Reshaping a helical minibinder against a Corynebacterium SnoaL-like domain

The starting design is a 66-residue minibinder that lays two helices against a SnoaL-like domain from Corynebacterium. The structures and binding effects here are computed, so treat them as plausible estimates rather than measurements.

Target: MNLSPDITPEGAGSIVNNSIRFDRSLAGSVEEIFEAVYAIMVSPDGTVDFHYGDDGNATGEVLTKDVPHTLVHTWSGPGLPVSTVTWKCGEGSIRLLHEGVVGDEAVEYAVCWHLTLDRLSGDTSDVDKLYQYYGHVA

Starting binder: QDEDEIEEFLRWFLEFFEEFFELEDGGGGDTNFTDFVRYYLRYLFQNLWYLVRRRYRKYRRRLRRR

Backbone model:
Amino acid sequence: MNLSPDITPEGAGSIVNNSIRFDRSLAGSVEEIFEAVYAIMVSPDGTVDFHYGDDGNATGEVLTKDVPHTLVHTWSGPGLPVSTVTWKCGEGSIRLLHEGVVGDEAVEYAVCWHLTLDRLSGDTSDVDKLYQYYGHVA
Amino acid sequence: QDEDEIEEFLRWFLEFFEEFFELEDGGGGDTNFTDFVRYYLRYLFQNLWYLVRRRYRKYRRRLRRR
């Protein structure tokens, strides 16, 4: 990557020790933010069954549902070990921690979470630039 | 795949949910409508992930060509 370390995309997270972390500000009460996260991540039957094309879906279970502050769920992508996703919601804020992300998937997940959080706050980012950034810092 | 559509729907969803929250839970609201809104929101984010992950193969090819 030829980008300077000082050129960080807005809202960028970090990839450290098989963990992906994001800390964002966005509009909404803690209740609104929690409900949006829960609606996106958890299927009507209370499980994680997140489909992103013919080649992939993530499955998992809800470990903690402490409304409206905390959602913890597992995440098992195709052919990958089980990992854990923690969402911490606050007034106008959201934190995401995805632990146990091994290998090459960390970059891909970081880009996906970055854009997910962008959409929650009404923002956008260039996918190719995000891949360049996270691929460099991973 | 319509990124502007996702953004507009999410904004509408958050405004709708704010009004819904201020009304009492279980006030005989449209559970079918609420379930549809949640399903559609999840669908939009699933499609976002699909598009992003599809782009990953292009990114990997460019790294191999340096």
């Amino acid at each position: 990557m030829n980008l300077s370390p000082d050129i960080t995309p807005e809202g960028a997270g970090s990839i450290v020790n098989n963990s992906i972390r994001f800390d964002r500000s966005l509009a909404g009460s803690v209740e609104e933010i929690f409900e949006a996260v829960y609606a996106i991540m958890v299927s009507p039957d209370g499980t994680v069954d997140f489909h992103y094309g013919d080649d992939g879906n993530a499955t998992g279970e809800v470990l903690t549902k402490d409304v409206p502050h905390t959602l913890v769920h597992t995440w098992s992508g195709p052919g990958l070990p089980v990992s854990t996703v923690t969402w911490k919601c606050g007034e106008g804020s959201i934190r995401l921690l995805h632990e146990g992300v091994v290998g090459d998937e960390a970059v891909e997940y970081a880009v996906c979470w970055h854009l997910t959080l962008d959409r929650l706050s009404g923002d956008t980012s260039d996918v190719d630039k995000l891949y360049q950034y996270y691929g460099h810092v991973a | 795949q319509d990124e502007d559509e996702i953004e507009e729907f999410l904004r509408w969803f958050l405004e709708f949910f704010e009004e819904f929250f201020e009304l009492e839970d279980g006030g005989g609201g449209d559970t079918n409508f609420t379930d549809f809104v949640r399903y559609y929101l999840r669908y939009l984010f699933q499609n976002l992930w699909y598009l992003v992950r599809r782009r990953y193969r292009k990114y990997r090819r460019r790294l191999r060509r340096r």

The binder's second helix makes most of the contacts. Its Trp49 sits among target Phe50, Tyr52, Trp75, Tyr109, Cys112 and Trp113, its Phe45 covers a neighboring patch, and its arginines pair with surrounding acidic residues. The first helix rests more lightly on target Arg119 and the stretch from Glu31 to Ala36.

Round 1. Binder tyrosine 50 and valine 52 both change to alanine. The tyrosine lies against target Tyr52 and Gly53, and the valine against target Val111, Cys112, Leu115 and Tyr131. Computed binding goes up, and this becomes the current lead. Ala50 still touches target Tyr52, and Ala52 keeps a backbone hydrogen bond to target Tyr131. Binder Arg53 now reaches target Asp55 and Gly56, while binder Leu48 meets target Arg119. Smaller side chains may let the helix settle better, though neither change can be credited alone.

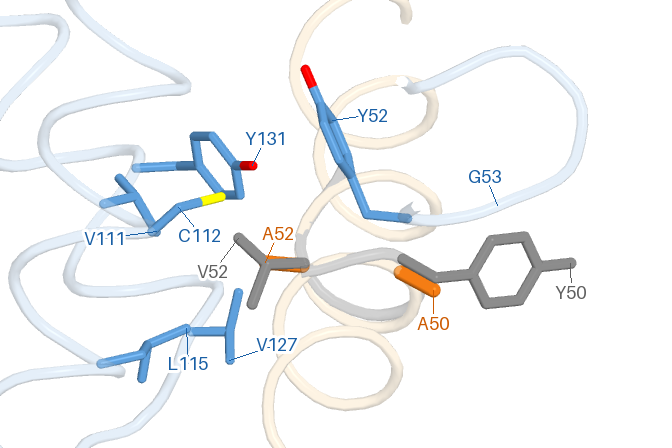
Tyrosine 50 and valine 52 to alanine, with old side chains gray, new ones orange and target residues, including Tyr52, Leu115 and Tyr131, blue. Throughout, dashed lines are the polar contacts of just the one model drawn; the text goes by what most predictions agree on, which may be fewer bonds.

Round 2. The changes are phenylalanine 13 to leucine, arginine 53 to lysine and tyrosine 56 to arginine. Phe13 touches target Ala36, Arg53 pairs with target Asp55 and Glu108, and Tyr56 lies on target Glu108 and Tyr131 while hydrogen bonding to the Asp104 backbone. Predicted binding is reduced. Leu13 has no stable partner, Lys53 keeps only one salt bridge, and Arg56 trades the backbone bond for pairing with target Glu105 and Glu108. The added charge pairs apparently do not cover the losses.

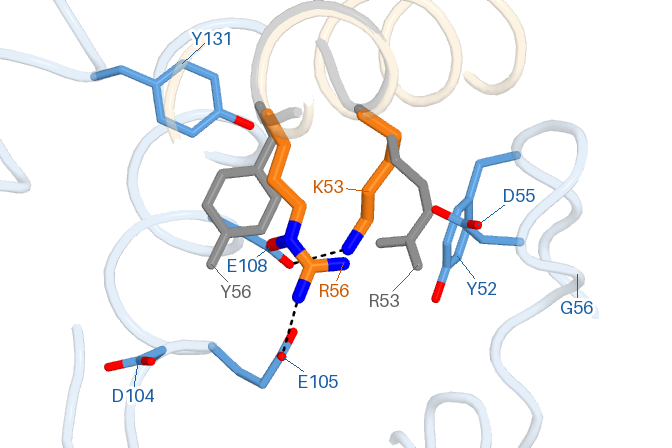
Arginine 53 to lysine and tyrosine 56 to arginine, near target Asp55, Asp104, Glu105 and Glu108.

Round 3. Phenylalanine 20 goes to tyrosine, leucine 48 to serine and tyrosine 59 to tryptophan. Phe20 has no regular target contact, Leu48 rests on target Leu115 and Arg119, and Tyr59 on target Tyr131. Computed binding goes down sharply. Ser48 loses target Leu115, although Trp59 adds target Val107 and Gly135, and Tyr20 stays unengaged. Removing nonpolar cover from the target leucine is one plausible cause.

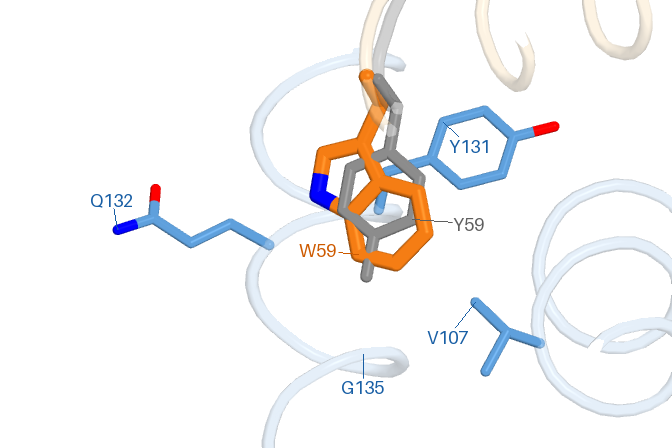
Tyrosine 59 to tryptophan, beside target Val107, Tyr131 and Gly135.

Round 4. This round takes phenylalanine 13 to tyrosine, phenylalanine 17 to proline and tyrosine 56 to arginine. The two phenylalanines touch target Ala36 and Glu35 respectively, and the tyrosine spans target Asp104, Glu108 and Tyr131. Predicted binding is essentially unchanged, so the lead stays. Tyr13 hydrogen bonds to target Glu35, Pro17 loses contact, and Arg56 pairs with target Glu105 and Glu108. Binder Lys58 also gains target Asp128. These polar gains may offset the proline, which usually disturbs a helix.

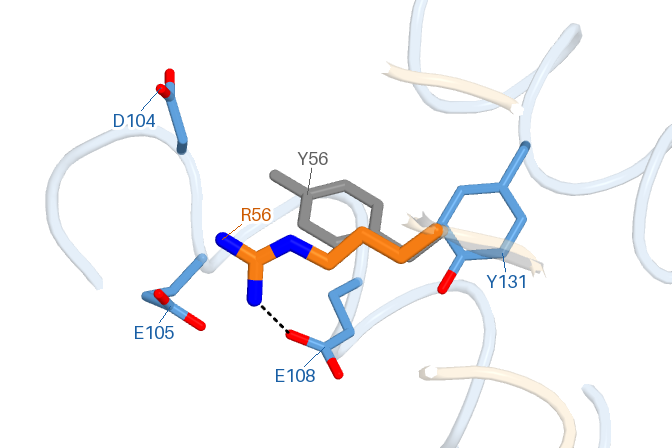
Tyrosine 56 to arginine, with target Asp104, Glu105, Glu108 and Tyr131.

Round 5. Glutamate 7 changes to alanine and arginine 53 to lysine. Glu7 only grazes target Gly122, while Arg53 contacts target Tyr52, Asp55, Gly56 and Glu108. Computed binding holds about level. Ala7 is out of contact, and Lys53 retains target Tyr52 and the Glu108 salt bridge. That suggests the contacts with target Asp55 and Gly56 are dispensable.

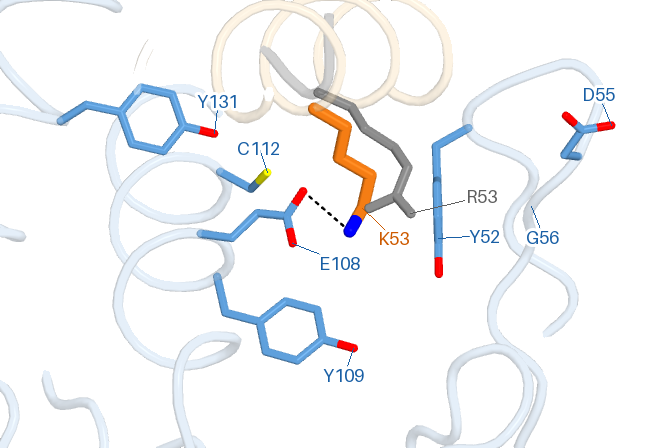
Arginine 53 to lysine, among target Tyr52, Asp55, Gly56 and Glu108.

Round 6. Next come phenylalanine 45 to threonine and tyrosine 59 to leucine. Phe45 covers target Ile40, Thr116 and Arg119, and Tyr59 leans on target Tyr131. The pair reduces predicted binding. Leu59 keeps its partner, but Thr45 reaches only target Ile40 and Phe50, and the first helix loses target Glu31 and Glu35. Threonine is probably too short to span the patch, and its branching is also less favorable in a helix.

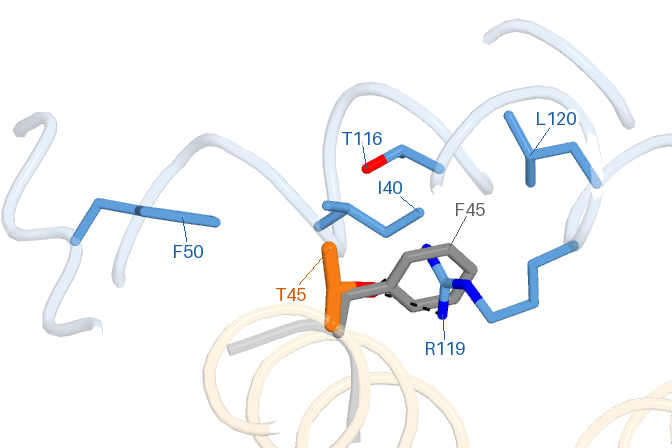
Phenylalanine 45 to threonine, with target Ile40, Phe50, Thr116 and Arg119.

Round 7. Leucine 14 goes to aspartate and arginine 65 to isoleucine. Leu14 just brushes target Glu32, and Arg65, in the binder's tail, has no lasting contact. Computed binding goes down. Asp14 forms a salt bridge with target Arg119, while Ile65 stays unengaged. The binder shifts, and its Phe17, Phe21 and Leu41 lose target Glu35, Glu31 and Ile40. In this setting, the lost packing may outweigh the new charge pair.

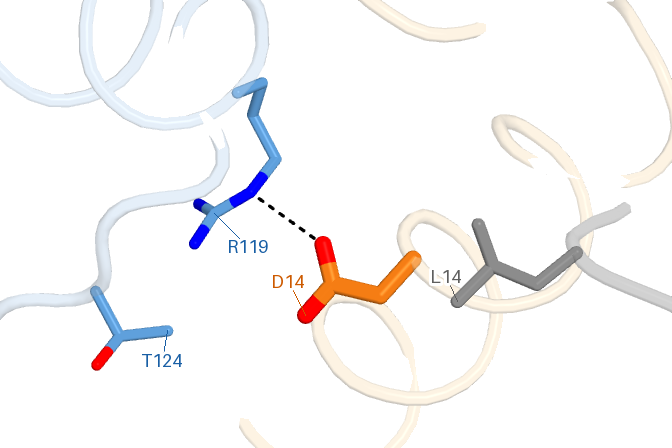
Leucine 14 to aspartate near target Arg119 and Thr124, with the old binder overlaid on the new pose.

Round 8. The changes are phenylalanine 20 to histidine and arginine 53 to lysine. Phe20 lacks a steady partner, whereas Arg53 bridges target Asp55 and Glu108. Predicted binding is about unchanged. His20 finds no partner either, and Lys53 touches both acids but forms a salt bridge only with target Glu108. Lysine again seems an adequate substitute on this acidic surface.

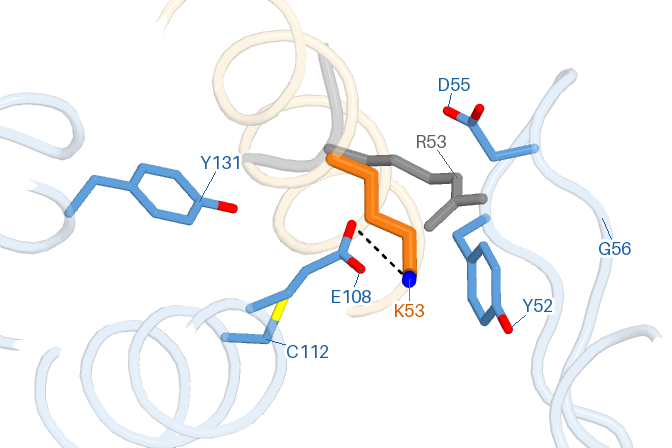
Arginine 53 to lysine, beside target Tyr52, Asp55 and Glu108.

Round 9. Leucine 48 changes to threonine, arginine 53 to histidine and tyrosine 59 to leucine. On the target, the leucine touches Leu115 and Arg119, the arginine pairs with Asp55 and Glu108, and the tyrosine meets Tyr131. Computed binding hardly moves. Thr48 keeps target Leu115 and hydrogen bonds to Arg119, His53 hydrogen bonds to both acids, and Leu59 keeps target Tyr131. Each replacement seems to preserve enough of the old role, with threonine offering a methyl group that serine lacks.

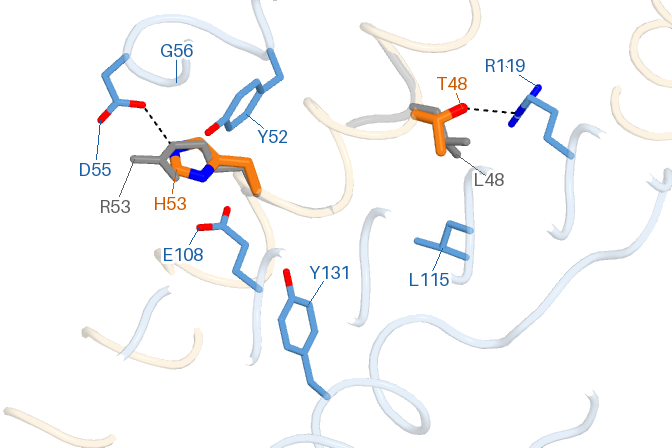
Arginine 53 to histidine and leucine 48 to threonine, with target Asp55, Glu108, Leu115 and Arg119.

Round 10. Arginine 38 goes to glutamate and phenylalanine 45 to leucine. Arg38 pairs with target Glu35 and touches Ala39, while Phe45 lies across target Ile40, Thr116 and Arg119. Predicted binding is greatly reduced. Glu38 puts a negative charge beside target Glu35, and the first helix loses packing nearby. Leu45 keeps the ring's partners, so repulsion is the likelier explanation, although the smaller side chain may cost something too.

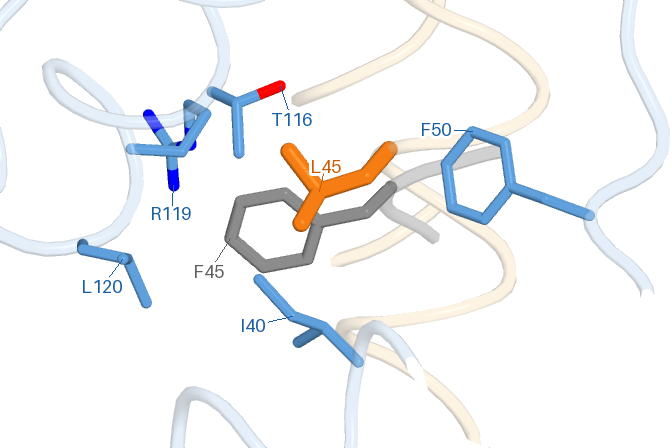
Phenylalanine 45 to leucine, against target Ile40, Thr116 and Arg119.

Round 11. This round combines phenylalanine 21 to histidine, arginine 38 to tryptophan and leucine 48 to glutamine. Phe21 touches target Glu31, Arg38 pairs with target Glu35, and Leu48 meets target Leu115 and Arg119. Computed binding goes down. His21 loses contact and Trp38 packs without a salt bridge, while Gln48 keeps both partners and adds hydrogen bonds. The missing charge pair fits round 10, but its effect is not isolated.

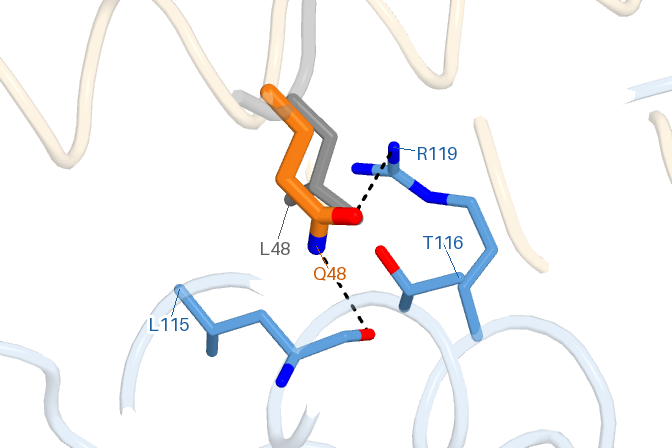
Leucine 48 to glutamine, with target Leu115, Thr116 and Arg119.

Round 12. Phenylalanine 13 changes to leucine and arginine 53 to lysine. The ring sits on target Ala36, and the arginine pairs with target Asp55 and Glu108. There is no clear change in predicted binding. Leu13 loses contact, and Lys53 keeps the bridge to target Glu108. Round 2 differs only by tyrosine 56 to arginine, which implicates that change there, even though it is tolerated in the round 4 combination.

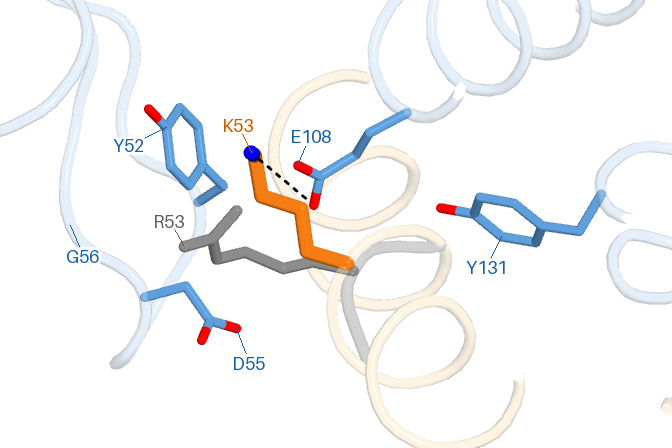
Arginine 53 to lysine, near target Tyr52, Asp55, Glu108 and Tyr131.

Round 13. Phenylalanine 17 goes to glycine, phenylalanine 20 to leucine and arginine 55 to leucine. Phe17 touches target Glu35, Phe20 is unengaged, and Arg55 lies on target Val127 and Tyr131 while pairing with Asp128. Computed binding goes down steeply. The binder moves, Gly17 only skims target Arg119, and Leu55 keeps just target Val127. The lost salt bridge and a glycine-loosened helix could both contribute.

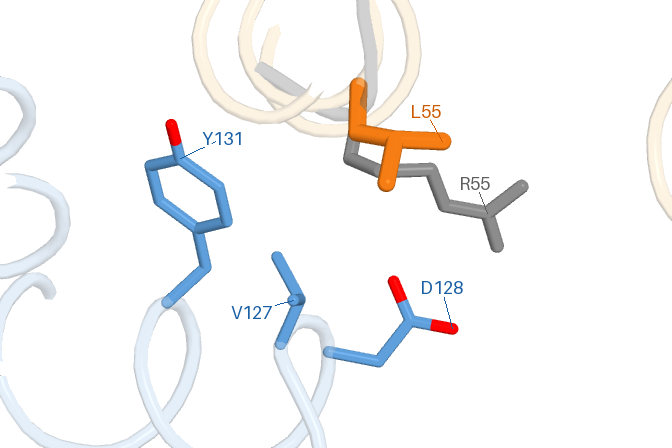
Arginine 55 to leucine, beside target Val127, Asp128 and Tyr131.

Round 14. The changes are phenylalanine 13 to leucine, leucine 14 to aspartate and glutamate 24 to valine. Phe13 rests on target Ala36, Leu14 grazes target Glu32, and Glu24 has no consistent partner. Predicted binding is greatly improved, making this the current lead. Leu13 and Asp14 both contact target Arg119, the aspartate through a salt bridge. Binder Phe17 moves onto target Ala36 and Leu120, and binder Phe20 onto target Glu35, which Val24 lightly touches. Neither Leu13 nor Asp14 brings a gain in its earlier combinations, so the changes probably cooperate. Removing an acid near target Glu35 may let the helix form the salt bridge and pack well at once.

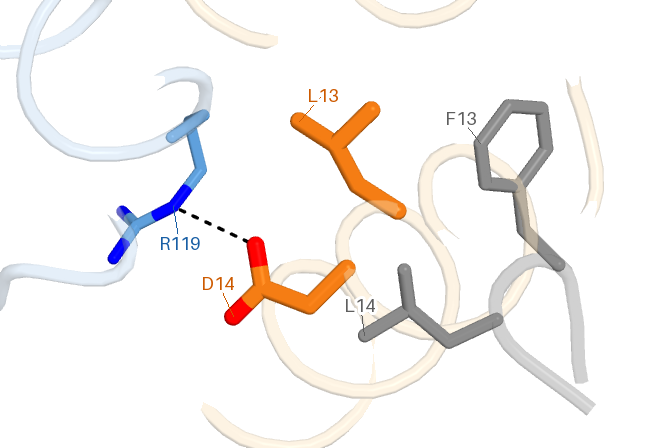
Leucine 14 to aspartate and phenylalanine 13 to leucine at target Arg119, with the old binder overlaid on the new pose.

Round 15. On the new lead, leucine 10 changes to lysine, tyrosine 56 to arginine and tyrosine 59 to leucine. Leu10 lies against target Arg119, both tyrosines touch target Tyr131, and Tyr56 also meets target Glu108. Computed binding goes down a long way. Arg56 pairs with target Asp104 and Glu108, but Lys10 and Leu59 make only glancing contacts, and binder Asp14 loses target Arg119. A positive charge at position 10 may upset the cluster around that arginine.

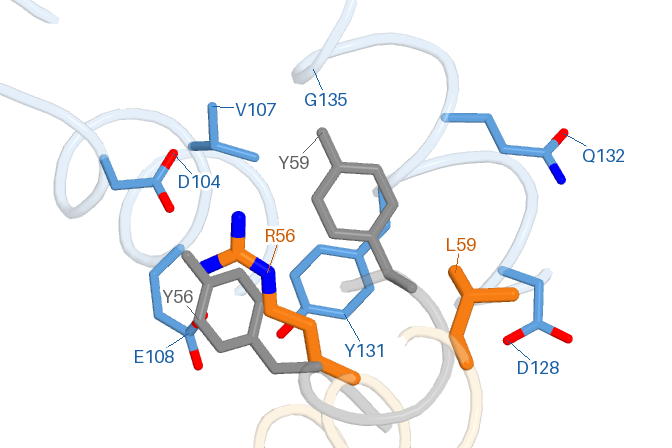
Tyrosine 56 to arginine and tyrosine 59 to leucine, with target Asp104, Glu108, Asp128 and Tyr131.

Round 16. Leucine 10 goes to lysine, phenylalanine 17 to valine and tyrosine 56 to arginine. On the target, the leucine touches Arg119, the phenylalanine Ala36 and Leu120, and the tyrosine Glu108 and Tyr131. Predicted binding is reduced. Lys10 sits close to the like charge of target Arg119, Val17 scarcely reaches the surface, and Arg56 pairs with target Glu105 and Glu108. Repulsion and thinner nonpolar packing are both reasonable suspects.

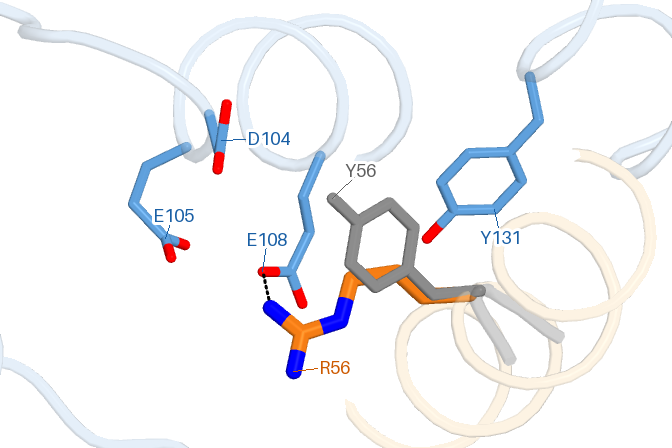
Tyrosine 56 to arginine, among target Asp104, Glu105, Glu108 and Tyr131.

Round 17. Phenylalanine 45 changes to threonine and arginine 53 to lysine. Phe45 covers target Ile40, Thr116 and Arg119, and Arg53 contacts target Tyr52, Gly56 and Glu108. Computed binding goes down heavily. Lys53 keeps the salt bridge, but Thr45 loses its packing against target Arg119, as do binder Leu10, Leu13 and Asp14. Because the lysine is tolerated in earlier rounds, the threonine is the likely cause. The ring may hold the target arginine where the first helix can reach it.

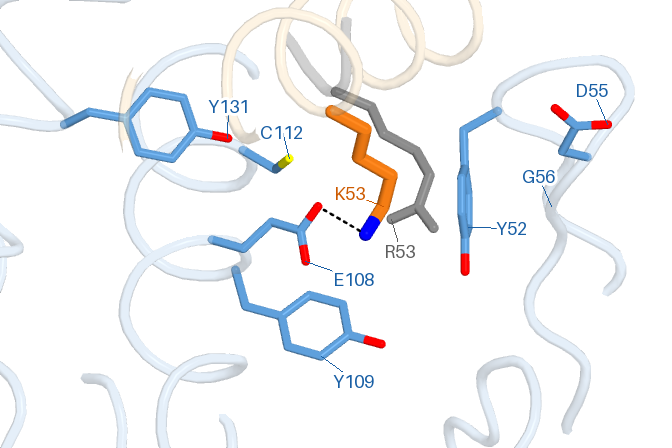
Arginine 53 to lysine, with target Tyr52, Gly56 and Glu108.

The best design is the round 14 lead, with predicted binding greatly improved over the start. It carries Ala50 and Ala52 from round 1, plus Leu13, Asp14 and Val24, and its interface is modelled with confidence.

Final binder: QDEDEIEEFLRWLDEFFEEFFELVDGGGGDTNFTDFVRYYLRYLFQNLWALARRRYRKYRRRLRRR

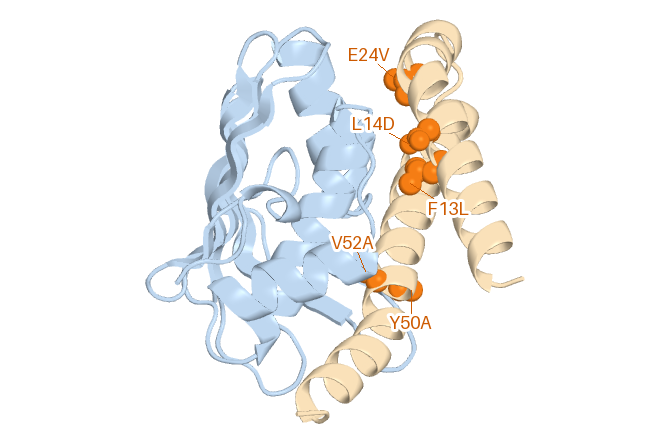
The final complex, with the target pale blue, the binder pale orange and side chains that differ from the start as orange spheres.

For this target, the predictions favor an aromatic center on the second helix. Binder Trp49 occupies the aromatic pocket and hydrogen bonds to target Thr116, while binder Gln46 bonds to the backbone of target His51, though neither is varied. Beside them, binder position 45 does best as phenylalanine, 48 suits a side chain that reaches target Leu115, and 50 and 52 do well as a pair of alanines. On the first helix, the favored arrangement surrounds target Arg119 with binder Leu10, Leu13 and Asp14, with phenylalanines at 17, 20 and 21 along the target helix bearing Glu35 and Ala36, and valine at 24.

Around the rim, the predictions favor keeping binder Arg38 opposite target Glu35, binder Arg55 opposite target Asp128, and binder Tyr56 on target Glu108 and Tyr131. Binder position 53 appears to accept arginine, lysine or histidine. Judging mostly from combined changes, the things to avoid in the binder are an acid at 38, a positive charge at 10, threonine at 45, serine at 48, and new salt bridges that come at the expense of packing.